# A nanobody against the QdtA cupin protein

The target is the sugar 3,4-ketoisomerase QdtA cupin domain-containing protein from Methylobacterium.

Target sequence: MIYREIIEGADLVPQVVHSDARGNLVSFEEFGNVPFCPKRVFVIMSDRPGQDRGGHANSCDELISVISGAVTIEIDNGRTRSSVRLDSFDEALWIRAGILIVLKDFAPGTALVVCASERYEDTRHFDRPRMIVKRLVCPA

Starting nanobody, numbered sequentially along its chain: QLQLVESGGGLVQAGGSLRLSCTASGSVAAMGWFRQGPGKEREFVAVILWNSGRTYYVDSVKGRFTISRDNAKNTLYLQMNSLKSEDTAVYYCAALSIYSIREEYWGKGTRVTVSS

In silico complex, binder last:
Amino acid sequence: MIYREIIEGADLVPQVVHSDARGNLVSFEEFGNVPFCPKRVFVIMSDRPGQDRGGHANSCDELISVISGAVTIEIDNGRTRSSVRLDSFDEALWIRAGILIVLKDFAPGTALVVCASERYEDTRHFDRPRMIVKRLVCPA
Amino acid sequence: QLQLVESGGGLVQAGGSLRLSCTASGSVAAMGWFRQGPGKEREFVAVILWNSGRTYYVDSVKGRFTISRDNAKNTLYLQMNSLKSEDTAVYYCAALSIYSIREEYWGKGTRVTVSS
């Protein structure tokens, strides 16, 4: 698989970036850039350094993209802990269901786009990593 | 359908060099090299993100191998220097389509043999 595994359950996924003299464009066309079928997209905007987010494991998959700024993501699958600095939108972080993450060290003007595999009301949160085996289901 | 055509494999003495090439028939989001040694599972070697040119390598090849691309020729390269016997493997070109990153495309492989 051409994705780059950070730890079991967390991968860096290449993203298509269209660049010209005007700047960069990233398209979520039919979510072909997402390794699962998303049910929800949300944006996190933070311009204050030192403001942490997360500290939970979710029951769903997430793809985390930095469209502006940078963020450090601490990752814990219950056996191994690691971290990654996400500072370019030509890579996104794919977090499997049950992986615990902490978002920290936001650069000023940071904006994240998050694709999630479950609706908000269907998502459970856990205090600790709980690796969940899920089948990715994408409608044809 | 994306087609990948590899070339450049062969027999080389330890300490020698080879350059692998892979031409893609269409647009890609990323391309990379994998290898499978005798009795081993296929392993990641290197990847280049097509837009930014950012590269990643497995630790065992850092400083010896260089991945690169030629956008005009839609061609991926792997320059392999200071070759060791443990580099003996079939080397596979791989790509992700710009249309869906769920679709991985693979070349047929090119054999590299490093003799001592």

Every structure and binding effect here is a computed prediction, plausible perhaps, but not measured.

## The binder's loops and the target surface beneath them

Q: In the starting binder, Ser52 hydrogen-bonds to target Asp90, Tyr56 lies against target Arg4 and bonds to Glu91, and Arg102 bonds to the target backbone around Pro35. What follows from swapping Ser52 to Arg, Tyr56 to Pro and Arg102 to Lys?

A: The mutant scores below the start, which remains the parent. It cannot be placed reliably on the target. Proline may distort its strand and lysine may lose arginine's hydrogen bonds, but no swap can be blamed individually.

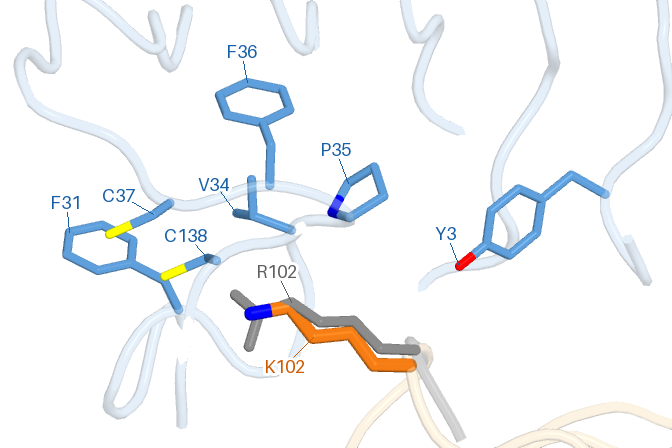
Binder Arg102 to Lys near target Phe31, Val34 and Pro35, with the old side chain gray, the new one orange and target residues blue. In every panel, a dashed line is a polar contact in that particular model; the text goes by what most predictions agree on, which may be fewer bonds.

Q: Binder Ala29 grazes target Val16, Ile98 rests on it, and Ile101 sits among target Val13, Asn33 and Val34. What about Ala29 to Val, Ile98 to Pro and Ile101 to Val?

A: The modelled interaction gets stronger, and this mutant becomes the parent. Val29 meets target Pro14, Gln15 and Val16, while Pro98 only skims Val16. Val101 adds target Pro35 and keeps its backbone bonds to Tyr3 and Gly32. A closer nonpolar fit is a likely reason, though the credit belongs to the set.

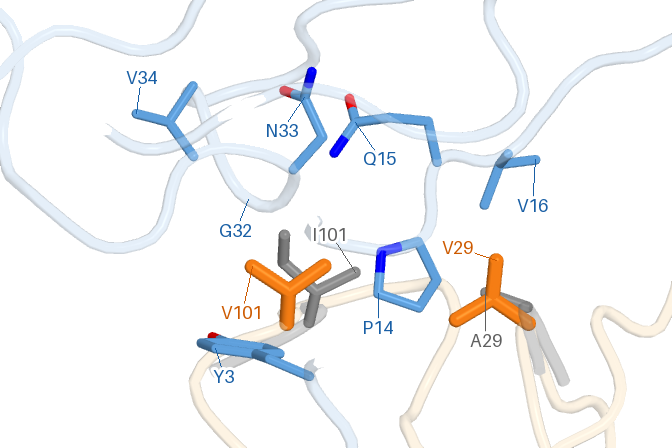
Binder Ile101 to Val and Ala29 to Val, with target Pro14, Val16, Asn33 and Val34.

Q: Binder Val101 now nestles against target Val13, Asn33, Val34 and Pro35. How does Val101 to Ser fare?

A: The swap is predicted to be deleterious, so valine stays. Serine keeps the backbone bond to target Gly32 but loses the one to Tyr3, along with valine's packing. Small gains elsewhere do not compensate, suggesting that this largely greasy patch needs a nonpolar partner.

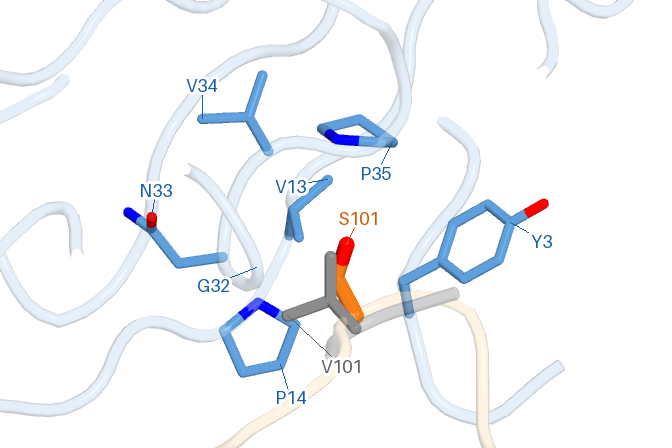
Binder Val101 to Ser amid target Tyr3, Val13, Val34 and Pro35.

## Around the target's acidic patch and N-terminus

Q: Binder Ser52 offers its hydroxyl to target Asp90. What does Ser52 to Tyr do?

A: It is predicted to be neutral, and the parent stands. Tyrosine leans on target Val17 and Asp90 and hydrogen-bonds to Asn24. These contacts may simply offset the lost bond to Asp90.

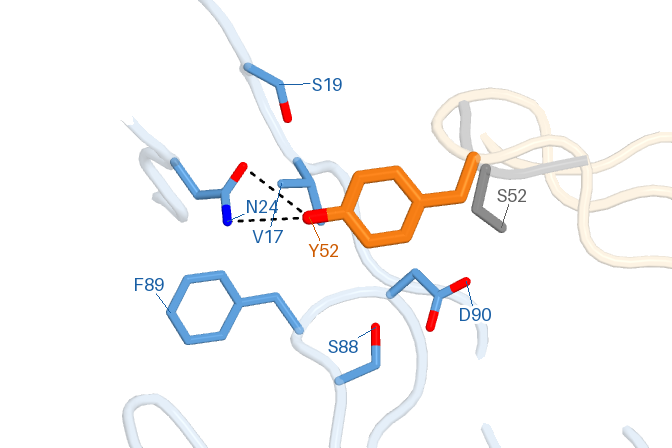
Binder Ser52 to Tyr beside target Val17, Asn24 and Asp90.

Q: Binder Ala94 just reaches target Ile2. Does Ala94 to Val make a difference?

A: The mutant scores about level with the parent and is set aside. Valine makes fuller contact with target Ile2, but that residue already has nonpolar partners, so more may add little.

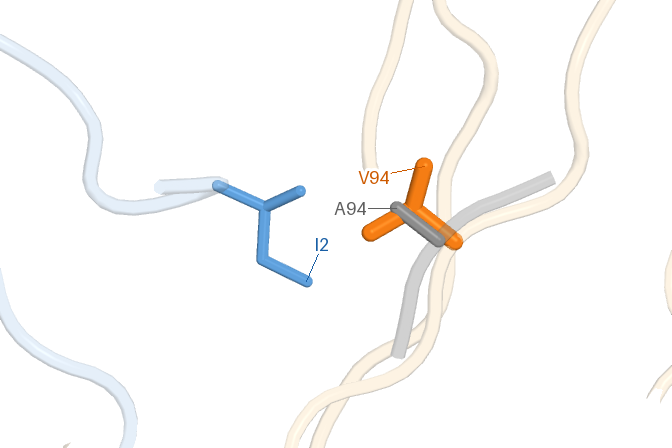
Binder Ala94 to Val next to target Ile2.

Q: Binder Asn51 bonds to the backbone of target Val17, Arg54 forms salt bridges with target Asp87, Asp90 and Glu91, and Leu96 touches target Ile2, Tyr3 and Pro14. What comes of Asn51 to Leu, Arg54 to Asn and Leu96 to Glu?

A: This mutant is expected to be a much weaker binder and is dropped. Its placement is too uncertain to show contacts. Removing a positive charge beside acids and putting a negative one on a hydrophobic surface could both be costly.

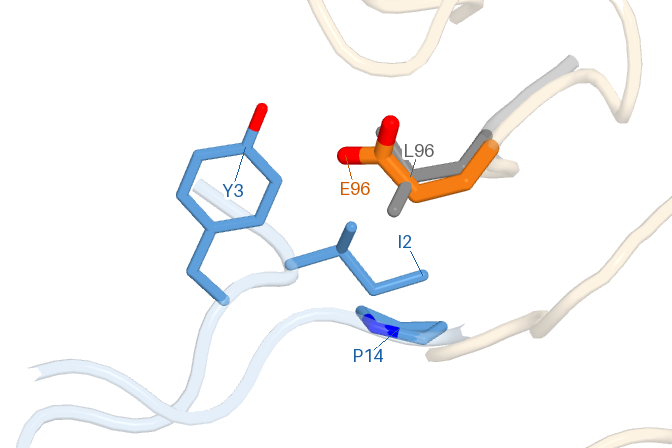
Binder Leu96 to Glu with target Ile2, Tyr3 and Pro14.

Q: Binder Tyr56 lies against target Arg4 and Glu91, hydrogen-bonding to the latter. What happens with Tyr56 to Trp?

A: The modelled interaction hardly changes, and tyrosine stays. Tryptophan touches the same residues without the hydrogen bond, so the aromatic surface may matter more than the hydroxyl.

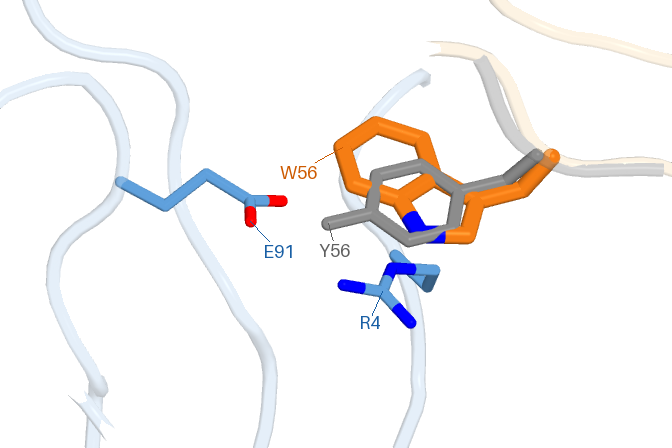
Binder Tyr56 to Trp beside target Arg4 and Glu91.

Q: Back at binder Ser52, with its bond to target Asp90, what should we expect from Ser52 to Gly?

A: The prediction is neutral, and the parent is kept. Glycine scarcely reaches target Asp90, and binder Tyr56 loses its packing against target Glu91. Since both glycine and tyrosine are tolerated, serine's bond appears dispensable.

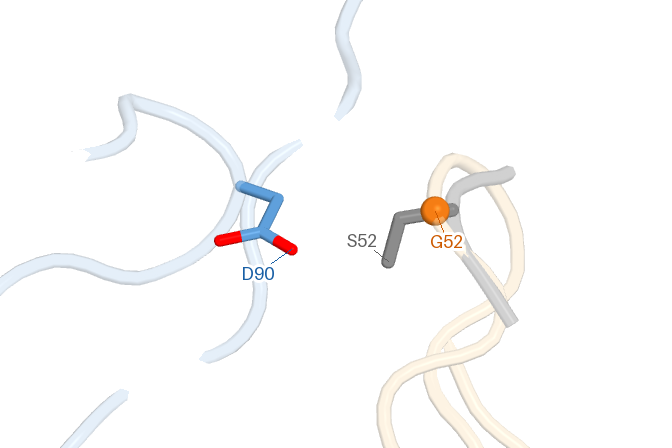
Binder Ser52 to Gly near target Asp90.

## The rim and its neighbours

Q: Binder Tyr99 makes only glancing contact with target Gly32. How does Tyr99 to Arg compare?

A: It scores above the parent and takes its place. Arginine is just as marginal a contact, although elsewhere binder Asn51 gains a hydrogen bond to target Ser19. The local contacts do not explain the gain.

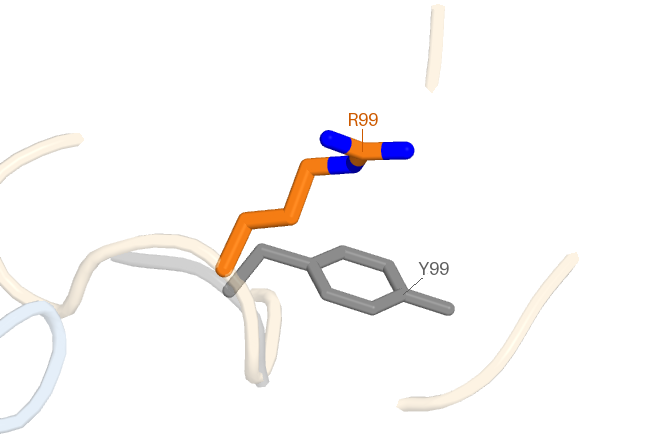
Binder Tyr99 to Arg, with no target residue close enough to draw.

Q: Binder Arg54 pairs with target Asp87 and Glu91, Leu96 covers target Ile2, Tyr3 and Pro14, and Arg99 brushes target Gly32. What if we swap Arg54 to Lys, Leu96 to His and Arg99 to Thr?

A: The modelled interaction gets much weaker, so none is kept. Lys54 still forms salt bridges, with target Asp90 and Glu91, and Thr99 stays peripheral. Binder His96 and Leu49 both lose target Pro14, and the bond from Asn51 to target Ser19 disappears. Poorer hydrophobic packing is a plausible cause, but the swaps are not separated.

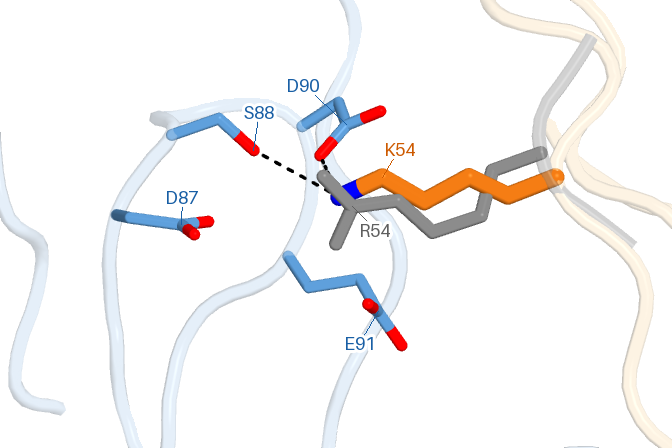
Binder Arg54 to Lys facing target Asp87, Ser88, Asp90 and Glu91.

Q: Binder Ala30 sits on target Pro14, Tyr56 meets target Arg4 and Glu91, and Arg102 contacts target Val34, Pro35 and Cys138. Where do Ala30 to Trp, Tyr56 to Trp and Arg102 to Glu lead?

A: The mutant scores far below the parent and is discarded, with no dependable binding arrangement. Trp56 alone is neutral in an earlier parent, so suspicion falls on the bulk at position 30 or the charge reversal at 102.

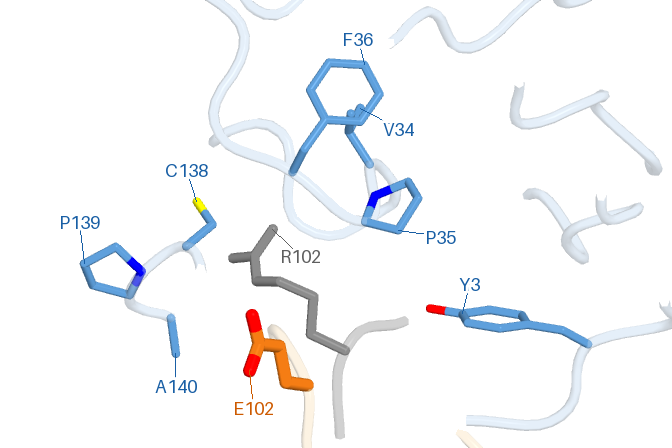
Binder Arg102 to Glu near target Val34, Pro35 and Cys138.

Q: Binder Ser52 bonds to target Asp90, Arg102 to the backbone of target Val34, and Glu104 to that of target Ile2 while touching Met1. What about Ser52 to Asn, Arg102 to Tyr and Glu104 to Met?

A: The combination is predicted to be strongly deleterious, and the parent stays. No trustworthy complex emerges. Position 52 tolerates other swaps, so losing the charged groups that reach the target backbone from 102 and 104 seems the likelier cause.

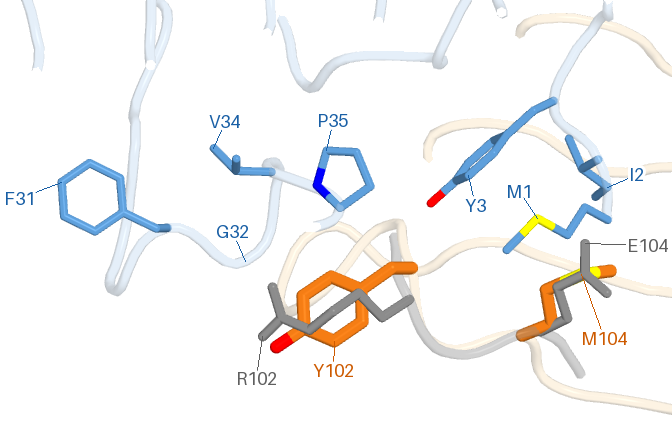
Binder Arg102 to Tyr and Glu104 to Met, with target Met1, Ile2, Val34 and Pro35.

## The surface around target Ile2 and Pro14

Q: Binder Leu96 contacts target Ile2, Tyr3 and Pro14, Arg99 skims target Gly32, and Val101 fits among target Tyr3, Val13 and Asn33 to Pro35. How do Leu96 to Met, Arg99 to Tyr and Val101 to Phe fare?

A: A much weaker binder is expected, and the parent is unchanged. The new contacts cannot be read with confidence. Tyr99 undoes an earlier gain, and phenylalanine may be too large for a site that accepts valine and isoleucine.

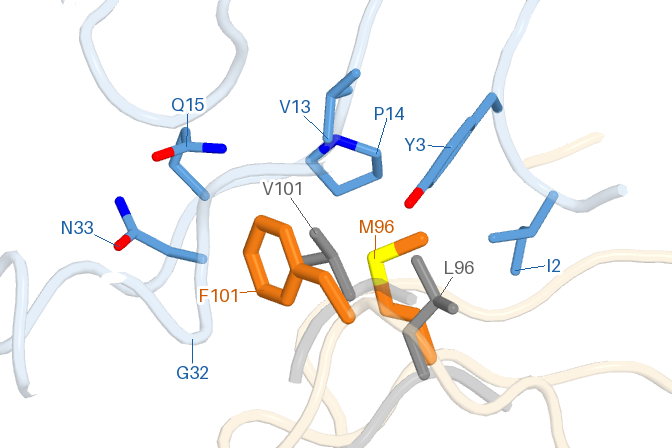
Binder Val101 to Phe and Leu96 to Met, with target Ile2, Tyr3, Val13 and Pro14.

Q: Binder Leu49 spans target Pro14, Asp90 and Glu91, Ser52 bonds to target Asp90, and Arg99 grazes target Gly32. What results from Leu49 to Arg, Ser52 to His and Arg99 to Thr?

A: The modelled interaction becomes far weaker, and the swaps are dropped. Arg49 gains a salt bridge to target Glu91 and His52 rests against target Asp90, but binder Asn51 loses target Val17 and Ser19. The new charge pair may not repay that disturbance, and losing Arg99 may also contribute.

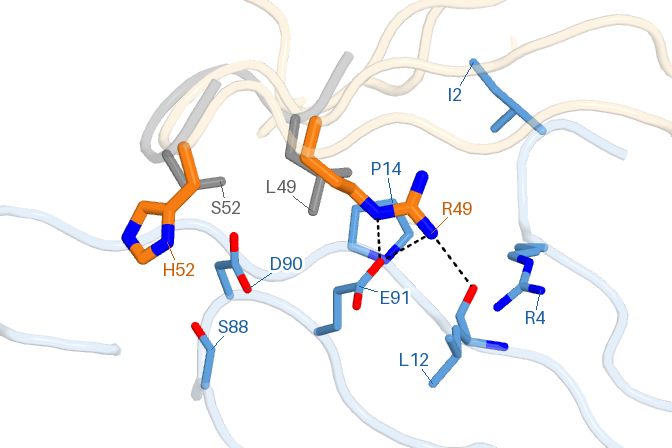
Binder Leu49 to Arg and Ser52 to His, near target Pro14, Asp90 and Glu91.

Q: The binder's own Gly32 has no consistent contact with the target. What does Gly32 to Tyr do?

A: It is predicted to be beneficial and is carried forward. Tyr32 settles against target Ile2, as does binder Glu104, while Ala94 loses that contact. Binder Arg54 gains a bond to target Ser88 but gives up its salt bridge to Glu91, and binder Tyr56 loses its packing there. The ring probably fills space that glycine leaves empty.

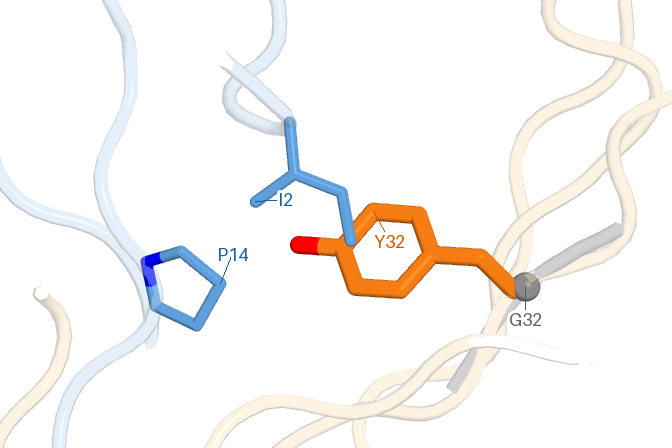
Binder Gly32 to Tyr beside target Ile2 and Pro14.

## The whole interface

The best design carries Ala29 to Val, Gly32 to Tyr, Ile98 to Pro, Tyr99 to Arg and Ile101 to Val. It scores far above the start, and its predicted interface is moderately confident.

Final sequence: QLQLVESGGGLVQAGGSLRLSCTASGSVVAMYWFRQGPGKEREFVAVILWNSGRTYYVDSVKGRFTISRDNAKNTLYLQMNSLKSEDTAVYYCAALSPRSVREEYWGKGTRVTVSS

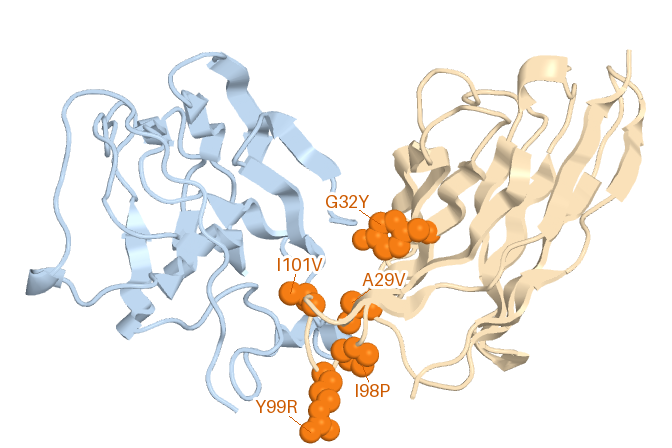
The final complex, with the target pale blue, the binder pale orange and side chains that differ from the start as orange spheres.

The predictions favor nonpolar cover for target Ile2, Tyr3 and Pro14, supplied by binder Val29, Ala30, Tyr32, Phe34, Leu49 and Leu96. At binder position 101 they favor a compact hydrophobic side chain, with the backbone bonded to target Tyr3 and Gly32. They also prefer arginine to tyrosine at 99, for unclear reasons.

Toward the target's acidic patch, the favored designs keep a positive Arg54 and an aromatic ring at binder position 56, while 52 accepts very different sizes. They also retain binder Asn51 by target Ser19, Arg102 by target Pro35 and Glu104 on the backbone of target Ile2.

The clearest thing to avoid is serine at binder position 101. Polar residues at 96, large rings at 30 or 101, arginine at 49 and replacements at 54, 102 or 104 also look unfavorable, though that evidence comes only from combined swaps.